# A minibinder against flagellar assembly factor FliW

The target is flagellar assembly factor FliW from Oceanirhabdus.

Target sequence: MELISKVHGKIEYTENEVIRFGKGLLGFEGLNNFIIKEIEGNPIFKLMHSLDNMDVAFVIISTFECEKHYEIKLNEDTLSGLQIYEPSDVVLYSIVTLHSEMKNITANLRAPLAVNIKKNLGEQIIINKEEYLVKHPIFKGVTECL

Starting binder: MVEEMKKLLKWARSQKERNPQFKLQFRVNIIAYALLIQLYGGSKEAKELLREAIKLWKEVEKQ

A model of the two together, with the target as the first chain:
């Protein structure tokens, strides 16, 4: 199967790579089918592309790469809806917002994506902790090194 | 890290078309290595390669 993205070109995928977001994403509630693909040569960021809207894609990072002490508790509705039975069933991703200046590149730590990697089910969840920002900077004062 | 950054630069210089796919891939890879250096540190050579990649990106961005 193949997806033709205006920005990302031709992306090949198989049906078993399709991840279902039954509730969609915040601001994209009608988009329910996504793929997550590696970005060639990139050890950290991935591409999450909608299969329902060819203009919608996100750069994502593992939430723990941004914040090693990231702590969440998934509620029972999320656990049952994603069919999560043990910690190894779930991966957390954060949507990255790119910017021309490195200091303004952010990850959304307030609303991570919880993905059951075995069942290909996902949900965007909201974490009610004040230290987790929607626009959390991923670079801490490194502009001089760049 | 250093060897992979050398591959990134070789790849970027070899691209004949600087289309949006190339620009996104190159930019996101630069950001990835900058973040890895912030998180885990980098050798002097890795930092020099990052500066070289950013310089090339600024040329690419103008196109």
């Amino acid at each position: 199967m193949e997806l033709i993205s205006k920005v990302h070109g031709k992306i090949e995928y198989t049906e078993n790579e399709v991840i279902r977001f039954g509730k969609g994403l915040l601001g994209f509630e009608g988009l329910n089918n996504f793929i997550i693909k590696e970005i060639e040569g990139n050890p950290i960021f991935k591409l999450m592309h909608s299969l329902d809207n060819m203009d919608v894609a996100f750069v994502i990072i593992s939430t723990f790469e941004c914040e090693k002490h990231y702590e969440i508790k998934l509620n029972e509705d999320t656990l049952s809806g994603l069919q999560i039975y043990e910690p190894s069933d779930v991966v957390l991703y954060s949507i990255v917002t790119l910017h021309s200046e490195m200091k303004n590149i952010t990850a959304n730590l307030r609303a991570p994506l919880a993905v059951n990697i075995k069942k290909n089910l996902g949900e965007q969840i909201i974490i009610n902790k004040e230290e987790y920002l929607v626009k959390h900077p991923i670079f801490k004062g490194v502009t001089e090194c760049l | 890290m250093v060897e992979e950054m050398k591959k990134l630069l070789k790849w970027a210089r070899s691209q004949k078309e600087r289309n949006p796919q190339f620009k996104l891939q190159f930019r996101v890879n630069i950001i990835a290595y900058a973040l890895l250096i912030q998180l885990y540190g980098g050798s002097k050579e890795a930092k020099e390669l990052l500066r070289e990649a950013i310089k090339l990106w600024k040329e690419v961005e103008k196109q």

Nothing here was measured in a lab: the structures and the effect of every mutation are computed predictions.

## Helix 2 and the target's loops

The first variant pairs P20->Y with Y33->F in the binder's second helix. P20 only grazes the target's V7, while Y33 lies against the target's P43 and hydrogen bonds to the backbone of G41. The binder is now predicted to bind less readily, so the starting sequence remains the best design so far. Y20 rests on V7, but F33, lacking the hydroxyl, loses the hydrogen bond and hardly reaches G41. The binder's Y40 also loses its hydrogen bond to the target's E65. Either mutation could be responsible.

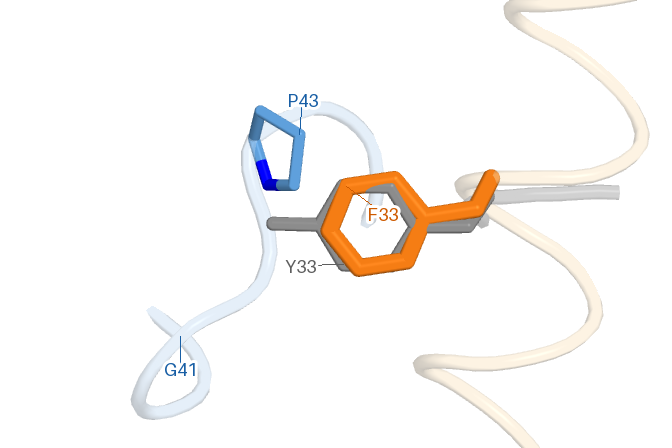
Y33->F beside the target's G41 and P43, with the old side chain in gray, the new one in orange and target residues in blue. Here and below, any dashes link polar atoms that lie close in one sampled model; the text follows the consensus of the predictions, so the two can differ.

Next is L35->Q, at a leucine that sits against the target's I44, I138 and F139. The predicted effect on binding is strongly unfavorable, and the binder no longer has a reliable placement. Those three neighbors are hydrophobic, so the likely problem is burying an amide where it has little to hydrogen bond with.

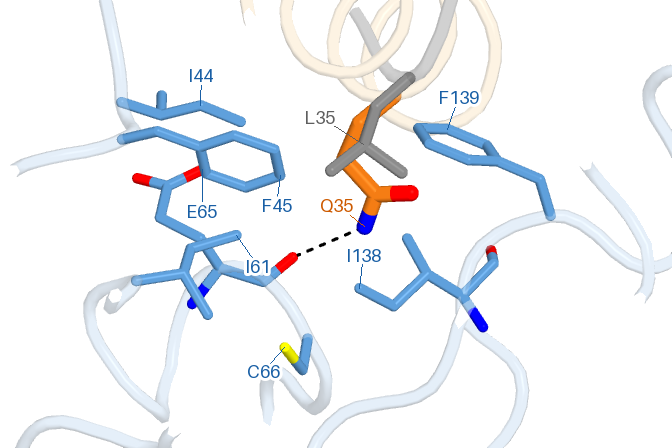
L35->Q among target residues including I44, I138 and F139.

P20->W with Y33->M again replaces the proline near the target's V7 and the tyrosine on G41 and P43. This variant is computed to be sharply affinity-reducing. W20 finds no consistent partner, and M33 keeps the P43 contact without the hydrogen bond. The binder's Q25 and N29 also lose bonds to the backbone of the target's E40 and N42, respectively. The grip on that loop seems to loosen, though we cannot say which mutation loosens it.

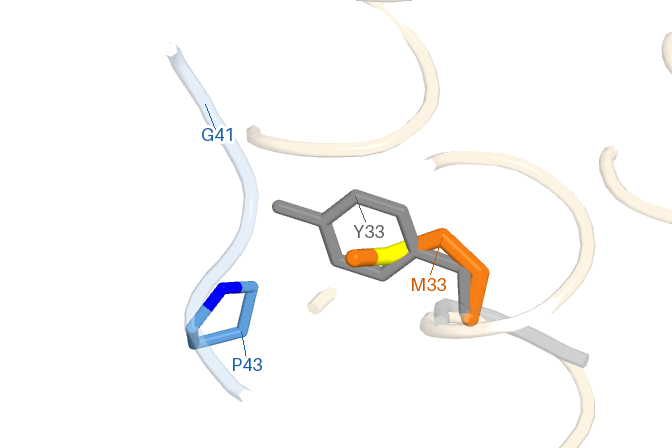
Y33->M next to the target's G41 and P43.

The following variant combines L36->I and L39->T. L36 covers the target's P43 and I44, and L39 just brushes its E65. The binder is expected to bind about as before, and the pair is not kept. I36 holds on to I44 alone, and T39 only skims the target's K68. Elsewhere, the binder's Q21 gains a hydrogen bond to the backbone of the target's H8 while a few other contacts lapse, so the changes may roughly cancel.

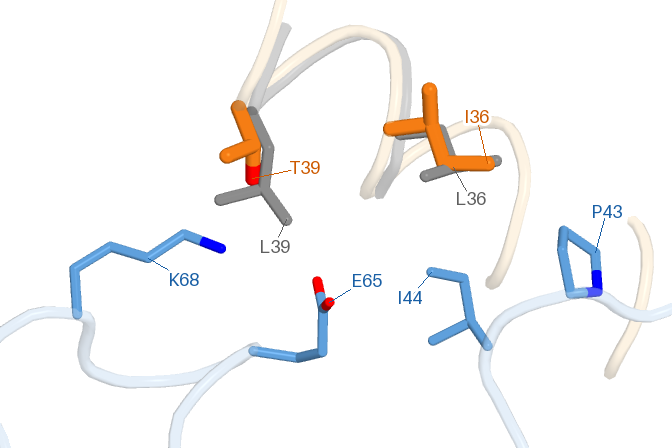
L36->I and L39->T with the target's P43, I44, E65 and K68.

A34->E changes an alanine whose methyl group meets the target's F139. Its predicted effect is very unfavorable, with no dependable bound structure to inspect. Glutamate is both larger and charged, and either property could be costly against an aromatic ring.

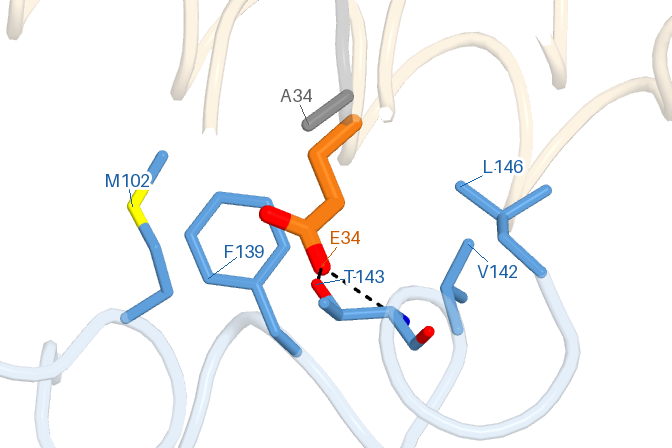
A34->E near the target's M102, F139, V142, T143 and L146.

L24->K replaces a leucine, early in helix 2, that leans on the target's H8. The prediction classes it as strongly affinity-reducing, and the binder fails to settle in any convincing position. The target's V7, V59 and L98 are nearby, so lysine probably brings a charge into surroundings that prefer a nonpolar group.

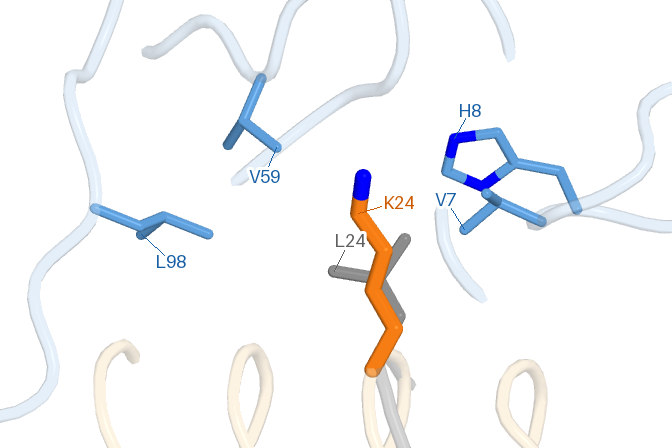
L24->K with the target's V7, H8, V59 and L98.

## Backbone hydrogen bonds and nearby packing

N29->T and Q38->Y together replace two of the binder's amides. N29 hydrogen bonds to the backbone of the target's E40 and N42, and also bonds to and rests against the N42 side chain. Q38 bonds to the backbone of the target's I138 and K140 and lies against F139 and V142. The binder is now predicted to bind far less readily, and its placement becomes uncertain. An amide can donate and accept hydrogen bonds in a geometry that neither threonine nor tyrosine copies, but the pair does not tell us which loss matters more.

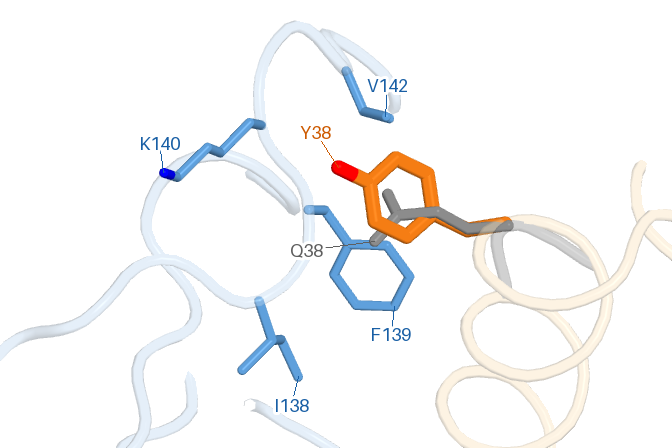
Q38->Y beside the target's I138, F139, K140 and V142.

N29->L alters only the asparagine that bonds to the target's E40 and N42. The computed effect is severely unfavorable, again without a trustworthy complex. Leucine is close to asparagine in shape but has no side-chain hydrogen bonding, which suggests that the polar group is what this position needs.

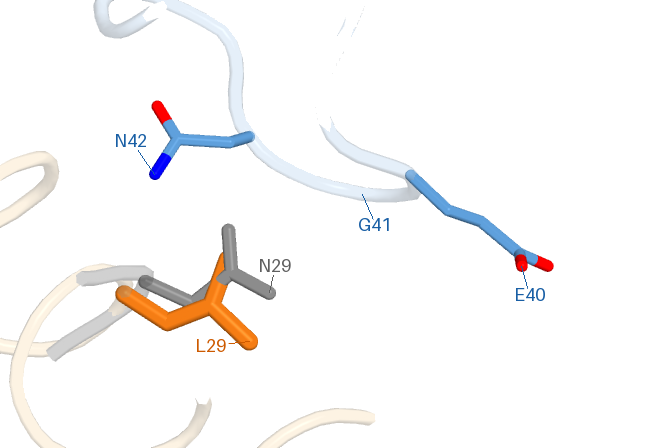
N29->L facing the target's E40, G41 and N42.

L24->I swaps the leucine on the target's H8 for its isomer. It is predicted to be affinity-neutral and is not carried forward. I24 touches both V7 and H8, while the binder's Q25, R27 and N29 each give up a hydrogen bond to the target's backbone. Set beside the lysine variant, this suggests that the position cares more about hydrophobic character than about exact branching.

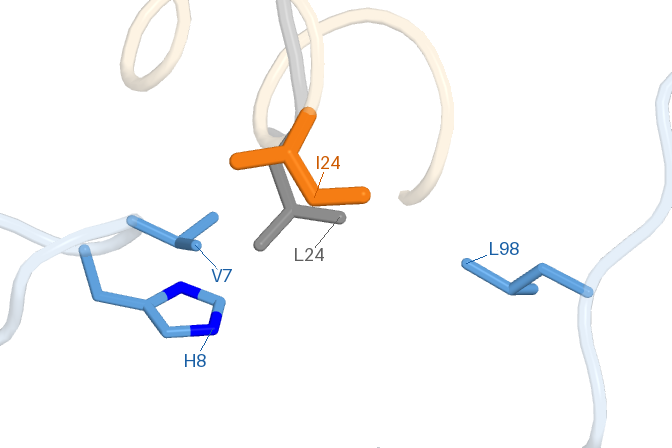
L24->I with the target's V7, H8 and L98.

Q25->L comes with A34->Q. Q25 hydrogen bonds to the backbone of the target's E40, and A34 is the alanine against F139. The binder is expected to bind much less readily, and no credible arrangement emerges. Leucine cannot make the side-chain hydrogen bond, and glutamine may crowd F139. Both replacements tried at binder position 34 are larger and more polar than alanine, which fits a tight, nonpolar site, although the second mutation clouds this case.

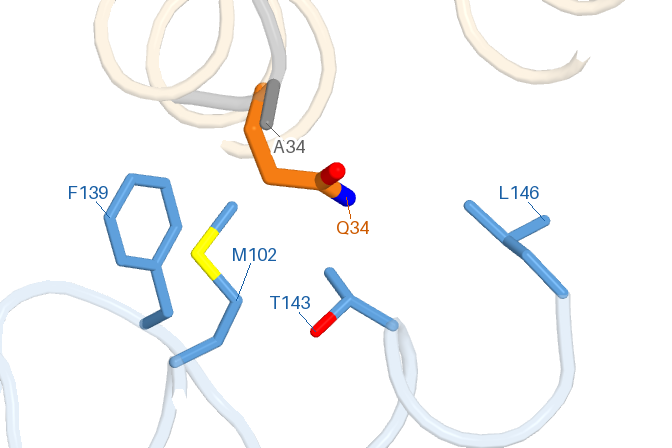
A34->Q near the target's M102, F139, T143 and L146.

A32->S adds a single hydroxyl to an alanine that sits on the target's F45. The predicted effect on binding is heavily unfavorable, and the binder cannot be placed with confidence. That is a large response to one oxygen atom. Presumably the methyl group fits snugly, and a hydroxyl there would have to shed water without finding a good partner.

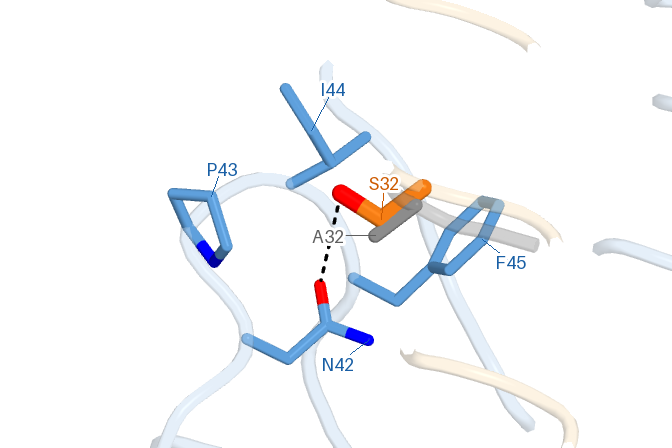
A32->S against the target's N42, P43, I44 and F45.

## The two ends of helix 2

L39->K changes the binder leucine that makes only glancing contact with the target's E65. It is computed to be affinity-enhancing, and this variant becomes the best design so far. K39 forms a salt bridge with E65 and a hydrogen bond to its backbone, while the binder's Y40 gives up its own bond to that glutamate. At the other end of the helix, Q21 gains a main-chain hydrogen bond with the target's V7. The likely explanation is that a long, positive side chain pairs with an acidic residue that leucine could make little use of.

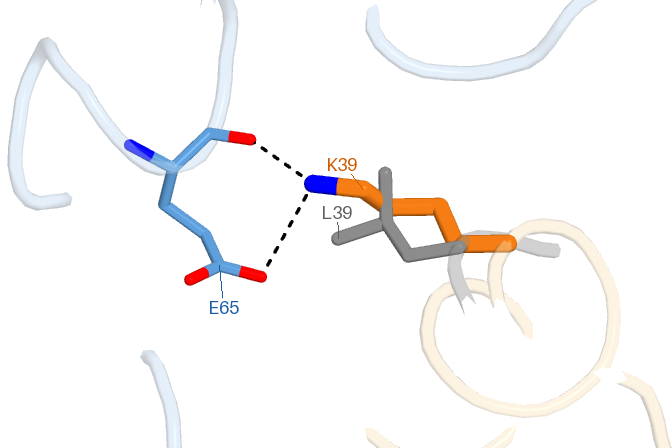
L39->K beside the target's E65.

On that background, L24->F puts an aromatic ring in place of the leucine on the target's H8. The binder is now predicted to bind more readily, so the best design so far carries both F24 and K39. F24 keeps H8 and extends to the target's I39 and V59, and the binder's V28 shifts its contact from V59 to I39. This fits the earlier variants at position 24: the site appears to want a nonpolar group and to have room that neither leucine nor isoleucine fills.

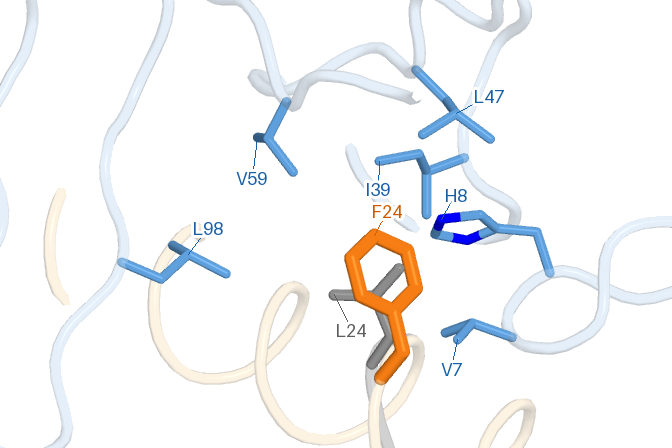
L24->F among the target's V7, H8, I39, L47, V59 and L98.

## Along the target's I39 to F45 loop

Y33->F is now tried alone, removing the hydroxyl from the tyrosine that bonds to the target's G41 and lies on P43. Its predicted effect is essentially nil, and Y33 stays. F33 loses both interactions and only skims G41, so they appear dispensable here. That casts suspicion on P20->Y in the first variant, but the background has changed since then, and the comparison is only suggestive.

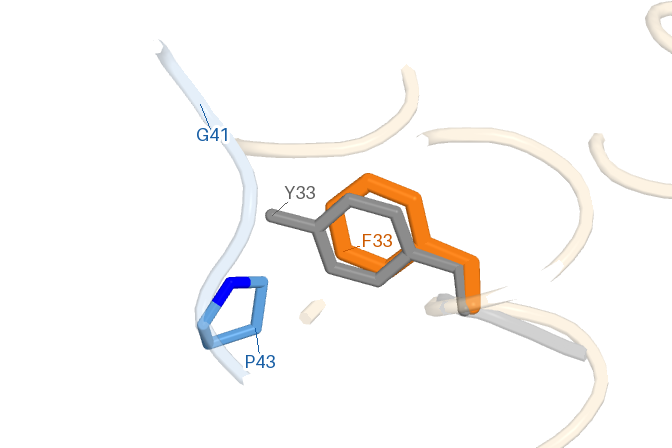
Y33->F with the target's G41 and P43.

Q25->R and V28->M are made together. Q25 hydrogen bonds to the backbone of the target's E40, while V28 touches the target's I39 and bonds to N42 through its own backbone. The pair is predicted to be affinity-enhancing and joins F24 and K39 in the best design so far. R25 preserves the backbone bond, lies along E40 and adds a salt bridge to it. M28 retains valine's contacts and also reaches the target's F45, V59 and L98. A few interactions lapse, including one between the binder's N29 and the target's N42. Charge pairing and fuller hydrophobic packing are both plausible sources of the gain, and no variant separates them.

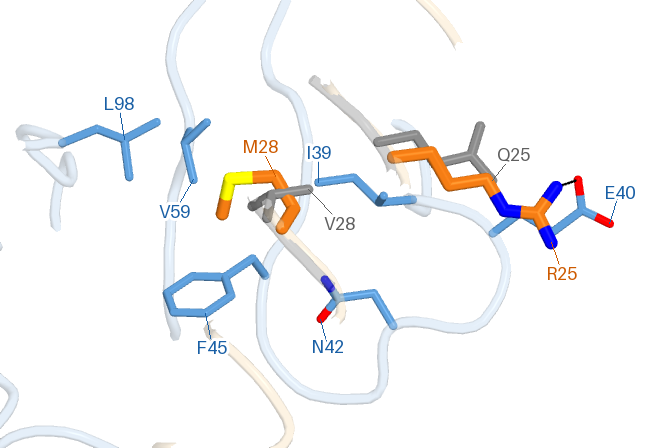
V28->M and Q25->R with the target's I39, E40, N42, F45, V59 and L98.

L36->K replaces a leucine that, in this design, rests on the target's I44. The binder is expected to bind less readily, so L36 is retained. K36 still touches I44, and the binder's P20 and L35 even pick up contacts with the target's V7 and I44, respectively, so the contacts do not explain the decline. Since isoleucine was tolerated here in a paired variant, a charge beside I44 may be the cost.

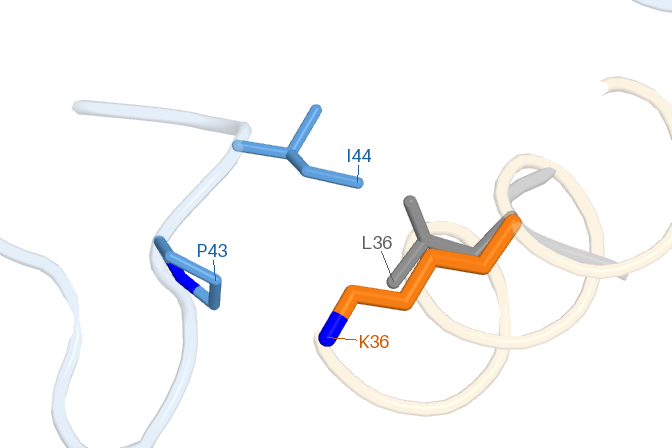
L36->K next to the target's P43 and I44.

## The resulting design

The best design overall carries L24->F, Q25->R, V28->M and L39->K. It is predicted to bind far better than the starting binder, and its interface is modelled with confidence.

Final binder: MVEEMKKLLKWARSQKERNPQFKFRFRMNIIAYALLIQKYGGSKEAKELLREAIKLWKEVEKQ

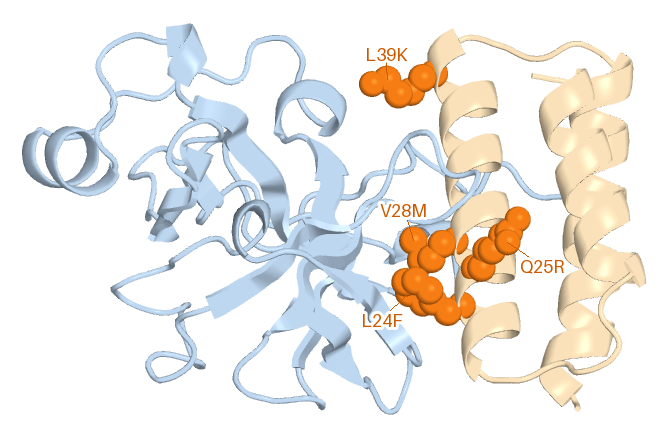
The whole final complex, with the target in pale blue, the binder in pale orange and side chains that differ from the start as orange spheres.

## What FliW wants from a binder

The predictions favor one helix carrying nearly the whole interface, with nonpolar side chains sized to their sites. Binder position 24 does best with phenylalanine against the target's H8, I39 and V59, and methionine at 28 reaches into the adjoining patch around F45 and L98. The binder's A32 and A34, against the target's F45 and F139, are best left small and nonpolar. L35 and L36 should stay hydrophobic. I31 also meets F45 and F139, but was never varied.

Among polar residues, the predictions favor asparagine at binder position 29 for the backbone of the target's E40 and N42. Q38, which bonds to the backbone of the target's I138 and K140, is worth keeping, though it was never changed alone. The hydroxyl of the binder's Y33 looks optional.

Positive charge is favored where it meets a glutamate: lysine at binder position 39 for the target's E65 and, with the caveat that it arrived alongside M28, arginine at 25 for E40. The changes to avoid are lysine at 24 or 36, polar replacements at 32, 34 or 35, and loss of the amide at 29. Large aromatics at 20 also deserve caution, though they were tried only in pairs.